Sequence changes in a nanobody modelled against a Rieske domain-containing protein

The target is a Rieske domain-containing protein from Pseudomonadota: MAVKKVSIAADCRVLVELPQQGMRVLVVVDSAEVRVVNDKCRHRGGPIHLCYRDSGNVRRCPWHDRKIGRDYPSGEVCATYQRSRGLLQLVSHQPQGAPWPVRVIAPEAQAAPAYASL

The starting nanobody, numbered sequentially along its chain: QVQLQESGGGLVQPGGSLRLSCAASGSTISDYIMGWYRQDPGKGRELVALITLGGNSAYAGSVKGRFTISRDNAKNTVYLEMSSLKPEDTAVYYCNALLGSDSGGYAEFWGQGTQVTVSS

In silico complex, binder last:
Amino acid sequence: MAVKKVSIAADCRVLVELPQQGMRVLVVVDSAEVRVVNDKCRHRGGPIHLCYRDSGNVRRCPWHDRKIGRDYPSGEVCATYQRSRGLLQLVSHQPQGAPWPVRVIAPEAQAAPAYASL
Amino acid sequence: QVQLQESGGGLVQPGGSLRLSCAASGSTISDYIMGWYRQDPGKGRELVALITLGGNSAYAGSVKGRFTISRDNAKNTVYLEMSSLKPEDTAVYYCNALLGSDSGGYAEFWGQGTQVTVSS
Repeated sequence: MAVKKVSIAADCRVLVELPQQGMRVLVVVDSAEVRVVNDKCRHRGGPIHLCYRDSGNVRRCPWHDRKIGRDYPSGEVCATYQRSRGLLQLVSHQPQGAPWPVRVIAPEAQAAPAYASL
Repeated sequence: QVQLQESGGGLVQPGGSLRLSCAASGSTISDYIMGWYRQDPGKGRELVALITLGGNSAYAGSVKGRFTISRDNAKNTVYLEMSSLKPEDTAVYYCNALLGSDSGGYAEFWGQGTQVTVSS
């Protein structure tokens, strides 16, 4: 059982890489909840954390601009957030000494207006 | 294997414009999701803009309408055209390249960064 602690503001996200399991996990902290989801698109494993909102407010994966319908929960990381301290605790079953990189990332991106390309 | 080198940063007054360049070598950029990130001291790197493999662009809300990402495959170069610059845009800007795999992993490559300072 391995533990990492991360200082983050609400409405931020944390990316967790799990090389030993060949997995990537996205932890989303918002005003209502903490969600732990798979960061791989079901189609070809593209990065969910780089999904963007198009002009119609539809989430799309950047690999092939595929529509993303729902997130899939991941049990590989347990996350708890102390809102008063801005402290996220992450717990994962990792082999002793195995790296599992964690980084804070920004909120979801949005597409440009269509006419800007002229 | 791809190597990225940013350029074009500098000091500019509020309302000014800059164009950042990211020259790539060792691989062709058309195989990568290309992006620009920025970092304030003591904070994580924030996505500013990306180009998808399908050629669509997406932006952080804070720069939408002011910044434009583009790529030139013939020059193996990605650009970030920044206009209407604000003091809040002051940061180190990093070029990023993402190469995905069929197993759902990806390799990530970073440049060394270029400083943009917006100050009167």

All structures and effects described here are computed predictions, not measurements.

Round 1 combines Ala58→His in the binder's CDR2 with Leu98→Phe in CDR3. Ala58 lies against target Tyr52 and Ala109, while Leu98 only grazes target Leu50 and Trp63. Predicted binding is weaker, so the starting sequence remains the working design. The variant has no reliable placement, perhaps because one or both rings lack room.

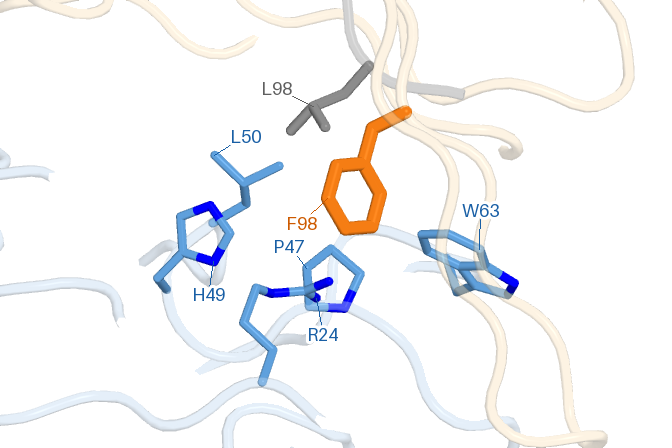
Leu98→Phe near target Leu50 and Trp63, with the old side chain gray, the new one orange and target residues blue. These views use one predicted model apiece and draw its polar contacts as dashes; the text follows the consensus of the predictions, so the two can differ.

Round 2 makes Leu53→Arg, Tyr59→Lys and Gly100→Val. Leu53 rests on target Trp63 and Gly100 skims it, while Tyr59 contacts target Ala112. Backbone hydrogen bonds join Leu53 to target Pro62 and Tyr59 to target Gln110. The set is predicted to weaken binding and is dropped. The binder shifts: Arg53 hydrogen-bonds to target His64 and Val100 meets Pro47 and Trp63, but both backbone bonds disappear, which may outweigh the gains.

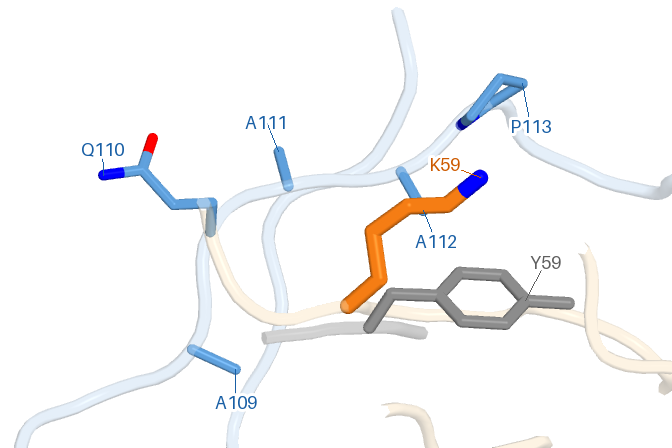
Tyr59→Lys beside target Ala109 through Pro113.

Round 3 pairs Tyr59→Trp with Tyr106→Ser in CDR3, where the tyrosine sits against target Arg24, Pro47 and His49. This variant is predicted to bind more weakly and is set aside. Its position is uncertain, though serine would plausibly leave the ring's broad contact surface uncovered.

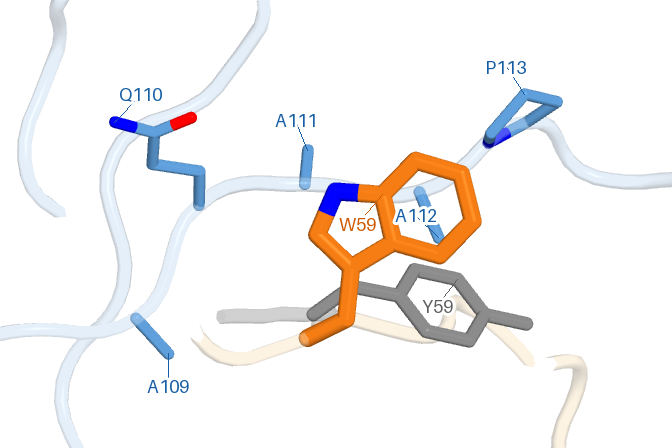
Tyr59→Trp with target Gln110, Ala112 and their neighbours.

Round 4 alters CDR2 through Leu50→Phe and Leu53→Ser. Binder Leu50 touches the target's own Leu50, and Leu53 engages target Pro62 and Trp63. The pair is predicted to be severely damaging and is rejected. No dependable complex emerges; crowding by phenylalanine or lost cover over Trp63 could be responsible.

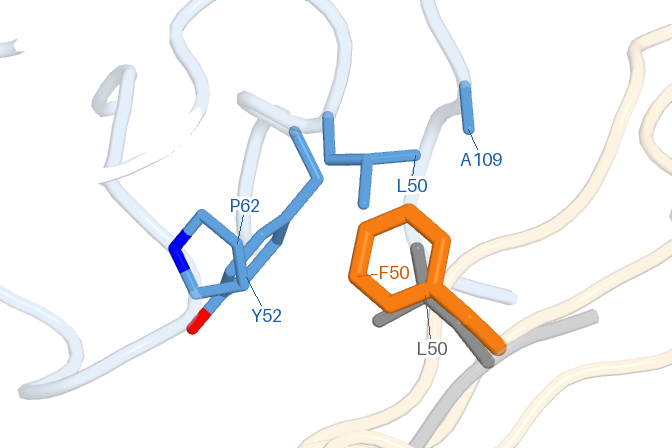
Binder Leu50→Phe near target Leu50, Tyr52 and Pro62.

In round 5, Leu99→Asn replaces a CDR3 residue that brushes target Trp63, and Tyr106→Ile removes the ring from target Arg24, Pro47 and His49. Predicted binding weakens, and neither change is kept. The binding mode is unresolved, but isoleucine's nonpolar bulk may be a poor substitute for a flat aromatic ring.

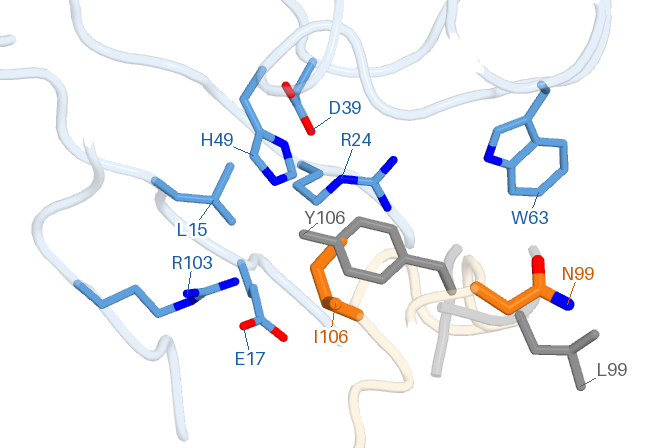
Tyr106→Ile and Leu99→Asn with target residues including Arg24, His49 and Trp63.

Round 6 introduces Thr52→Val, Tyr59→Phe and Tyr106→Thr. Thr52 touches target Tyr52 and Pro62 and hydrogen-bonds to Asp65; the binder's tyrosines lie on target Ala112 and around Pro47, respectively. The variant is predicted to bind much more weakly and is discarded. It has no credible pose. Valine lacks a hydroxyl for Asp65, a possible cost alongside the loss of Tyr106.

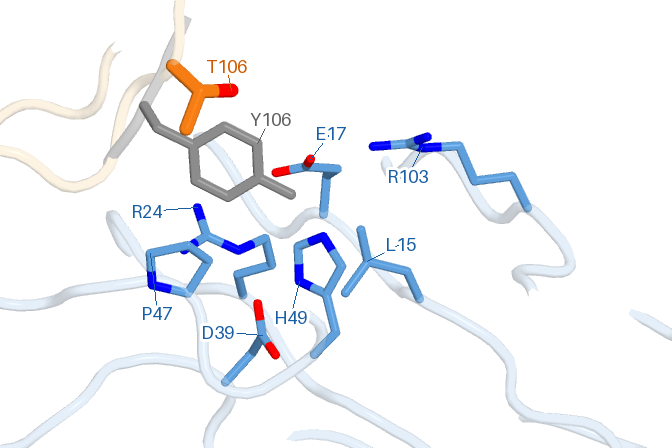
Tyr106→Thr among target Arg24, Pro47 and His49.

Round 7 applies Asn56→Arg in CDR2 and Asp102→Ser in CDR3. Asn56 hydrogen-bonds to target Asp65, and Asp102 forms a salt bridge with target Arg44. Together they are predicted to be damaging, leaving the working design unchanged. The complex is poorly defined. Serine cannot preserve the charge pair, and arginine may be too long to replace asparagine.

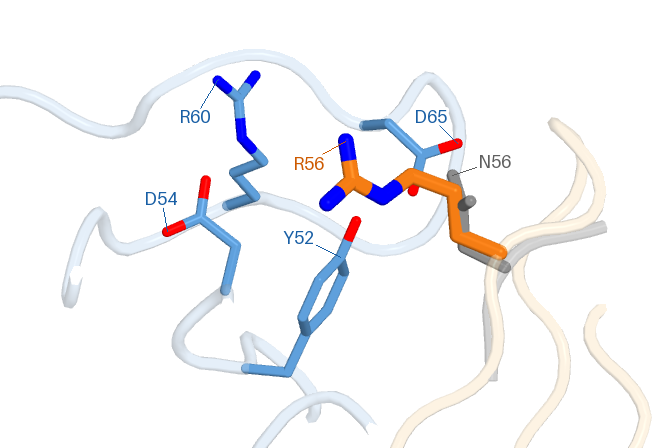
Asn56→Arg near target Tyr52, Arg60 and Asp65.

Round 8 tests Gly54→Thr, Ala58→Leu and Leu98→Phe. Gly54 lightly touches target Trp63 and Asp65, Ala58 meets target Tyr52 and Ala109, and Leu98 borders target Leu50 and Trp63. Predicted binding is far weaker, and the set is abandoned. No trustworthy pose results. As in round 1, every change adds bulk, suggesting limited space at one or more sites.

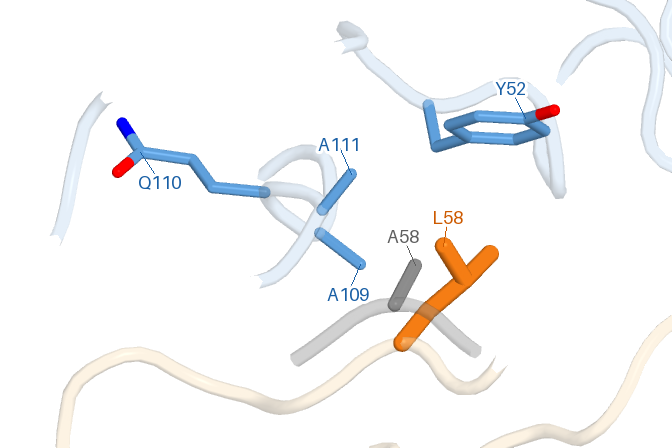
Ala58→Leu with target Tyr52 and Ala109.

Round 9 joins Thr52→Ser with Leu53→Arg, replacing neighbours that contact target Tyr52, Pro62, Trp63 and Asp65. The variant is predicted to bind more tightly and becomes the working design. Ser52 retains the Pro62 contact and the hydrogen bond to Asp65. Arg53 lies along Trp63 and bonds to its backbone, while binder Ala58 reaches target Gln110. Arginine's long stem and polar tip may suit this loop, although its effect is not separated from serine's.

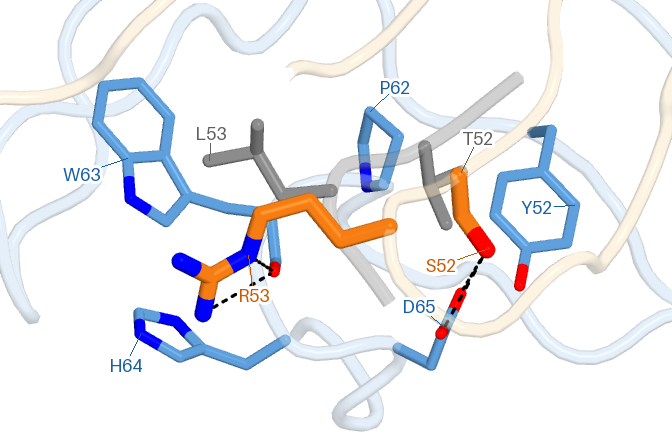
Thr52→Ser and Leu53→Arg beside target Pro62, Trp63 and Asp65.

Round 10 brings Asn56→Arg, Gly100→Phe and Tyr106→Asp. The outgoing residues respectively bond to target Asp65, graze Trp63, and rest on Arg24 and Pro47. The combination is predicted to weaken binding greatly and is not retained. With no convincing placement the cause is unclear, though the changes at 56 and 106 echo earlier losses.

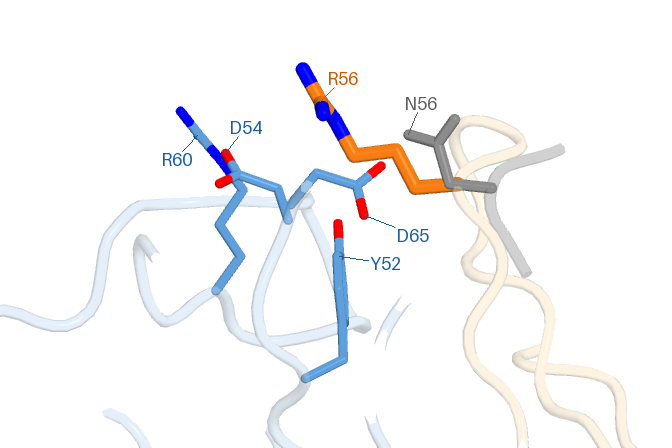
Asn56→Arg with target Asp54, Arg60 and Asp65.

Round 11 couples Ser52→Tyr with Gly100→Val. Ser52 contacts target Pro62 and Asp65, and Gly100 sits at the edge of target Trp63. Much weaker binding is predicted, so both are dropped. The binder finds no reliable position, and a tyrosine ring probably cannot fit where serine's small hydroxyl meets Asp65.

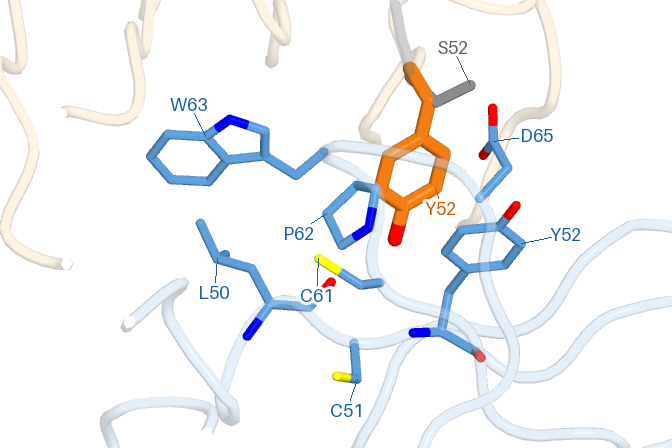
Ser52→Tyr laid onto the earlier design's pose, near target Pro62, Trp63 and Asp65.

Round 12 comprises Ser52→Thr, Leu98→Ile and Gly100→Val, at positions touching target Pro62 and Asp65, Leu50, and Trp63, respectively. Predicted binding is weaker, and the round 9 design stays. Thr52 keeps the Asp65 bond, Ile98 still meets target Leu50, and Val100 covers Pro47 and Trp63. Binder Ala58 and Lys64 lose their links to target Gln110, but the contacts do not clearly explain the decline.

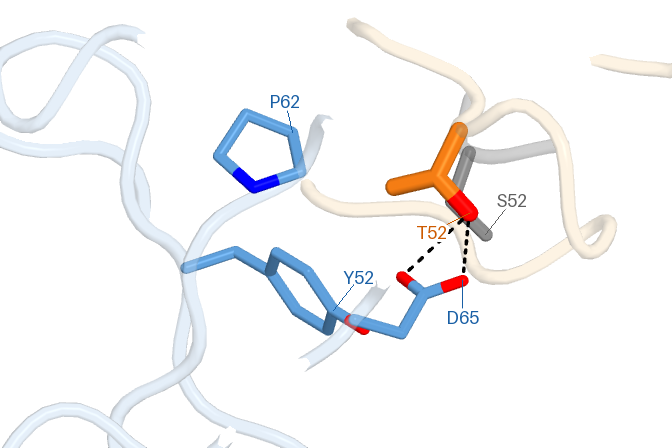
Ser52→Thr with target Tyr52, Pro62 and Asp65.

Round 13 makes Ile29→Val in CDR1 and Ala107→Thr in CDR3, neither position having a steady target contact. The pair is predicted to be advantageous and enters the working design. The new residues also lack lasting contacts, and binder Asn56 loses its packing against target Asp65. The contacts do not account for the gain; an effect on loop shape is possible.

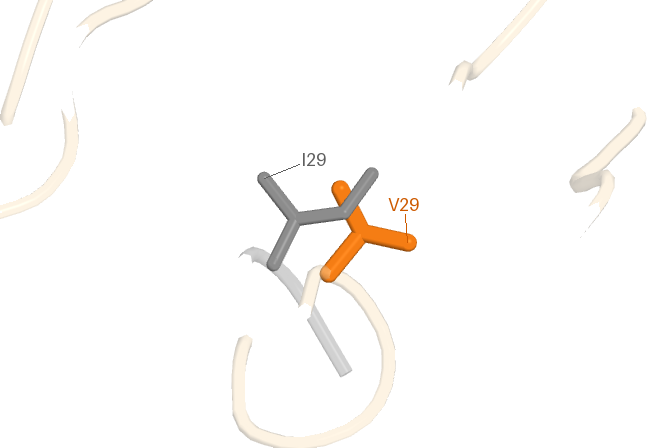
Ile29→Val, with no target residue close enough to be drawn.

Round 14 combines Leu98→Ala with Ser101→Trp in CDR3. Leu98 now rests on target Pro47, and Ser101 grazes target Arg44. The changes are predicted to be strongly damaging and are rejected. Ala98 gives up Pro47, and Trp101 only skims target Lys40, Gly45 and Trp63. A new salt bridge from binder Glu108 to target Arg103 apparently cannot compensate for removing packing and adding poorly used bulk.

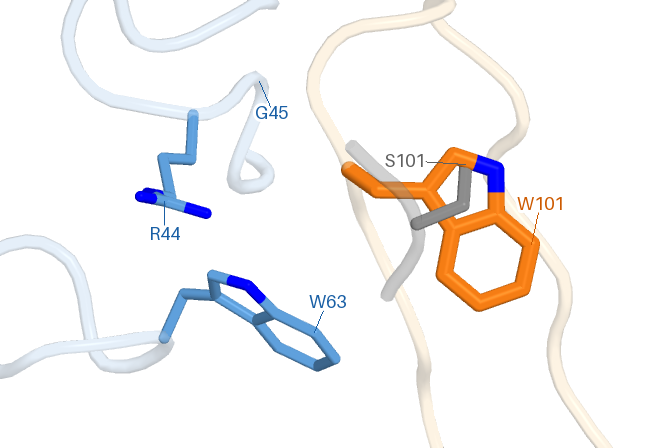
Ser101→Trp near target Arg44, Gly45 and Trp63.

Round 15 applies Gly54→His and Tyr59→Leu in CDR2. Gly54 bonds through its backbone to target Asp65, while Tyr59 engages target Gln110 and Ala112. This variant is predicted to bind far more weakly and is set aside. Leu59 preserves the tyrosine's contacts, whereas His54 lies against target His64 and Asp65 without the backbone bond. That points tentatively to a need for glycine at 54.

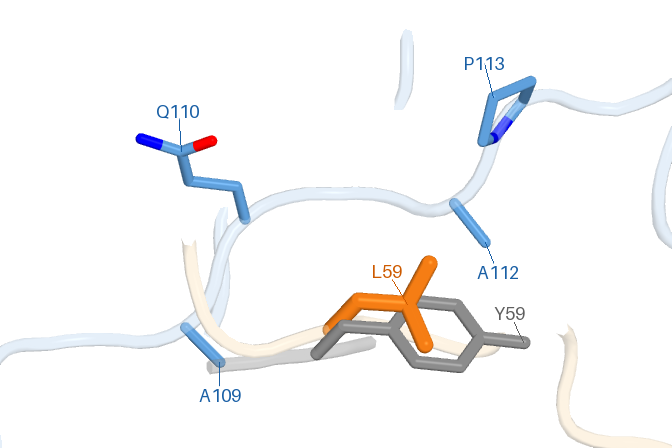
Tyr59→Leu beside target Gln110 and Ala112.

Round 16 assembles Tyr59→Lys, Leu98→Ala and Gly100→Val. Tyr59 holds target Gln110 and Ala112, Leu98 contacts Pro47, and Gly100 brushes Trp63. The set is predicted to strengthen binding and is carried forward. The binder shifts, loosening its hold around target Gln110, and Val100 settles on Gly45, Pro47 and Trp63. Binder Tyr37 reaches target Ala106, Arg53 bonds to His64, and the Asp102 backbone bonds to Lys40. Each change has appeared in a losing variant, so context seems to matter: valine may take over Pro47 while the smaller Ala98 makes room.

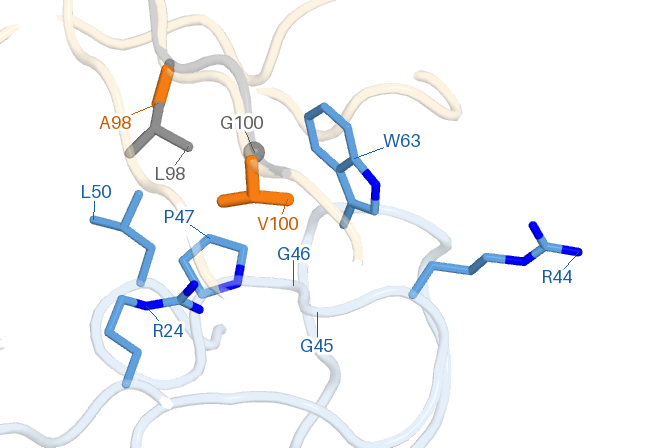
Gly100→Val and Leu98→Ala near target Gly45, Pro47 and Trp63, with the old binder laid onto the new pose.

Round 17 makes Leu99→Phe, Ser103→Phe and Tyr106→Glu in CDR3. Leu99 rests on target Trp63, and Ser103 grazes Gly22, Met23 and Lys40. Tyr106 contacts target Leu15 and Pro47 and both packs against and hydrogen-bonds to His49 and Arg103. Predicted binding is much weaker, and the changes are discarded. The complex cannot be placed with confidence. Glutamate probably cannot replace the ring's packing, and the phenylalanines may add crowding.

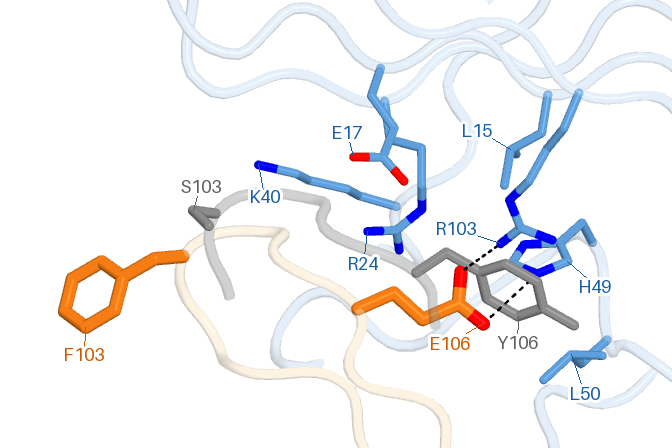
Tyr106→Glu and Ser103→Phe with target residues including Leu15, Lys40, His49 and Arg103.

The best design overall is that of round 16, carrying Ile29→Val, Thr52→Ser, Leu53→Arg, Tyr59→Lys, Leu98→Ala, Gly100→Val and Ala107→Thr. It has a confidently modelled interface and is predicted to bind much more tightly than the start.

Its sequence is: QVQLQESGGGLVQPGGSLRLSCAASGSTVSDYIMGWYRQDPGKGRELVALISRGGNSAKAGSVKGRFTISRDNAKNTVYLEMSSLKPEDTAVYYCNAALVSDSGGYTEFWGQGTQVTVSS

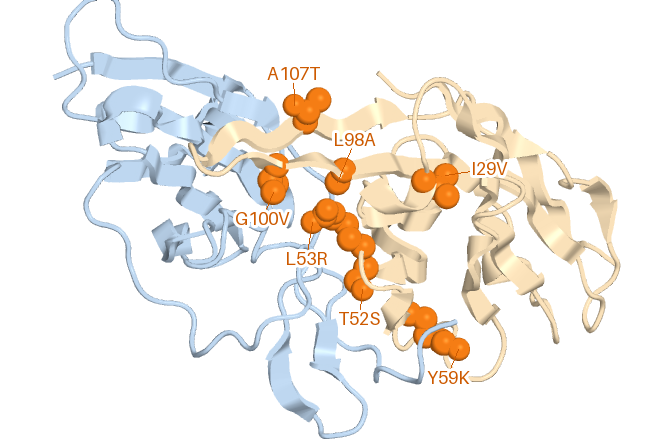
The final complex, with the target pale blue, the binder pale orange and side chains that differ from the start as orange spheres.

For this target, the predictions favor nonpolar cover of Pro47 and Trp63, supplied by binder Ile33, Leu99 and Val100, with valine accompanied by a small residue at 98. Along target Pro62 to Asp65, they favor a small hydroxyl at binder position 52 and a long hydrogen-bond donor at 53, with Asn56 and Ala58 against target Tyr52. In CDR3, they favor an acid at 102 for target Arg44, the backbones of Gly104 and Gly105 for Arg24, and tyrosine at 106 among Leu15, Pro47, His49 and Arg103. The contacts of binder Tyr59 appear expendable in the right combination. They disfavor replacing Tyr106, arginine at 56, and added bulk at 50, 52, 54, 58, 98 or 101, although these lessons all come from grouped changes.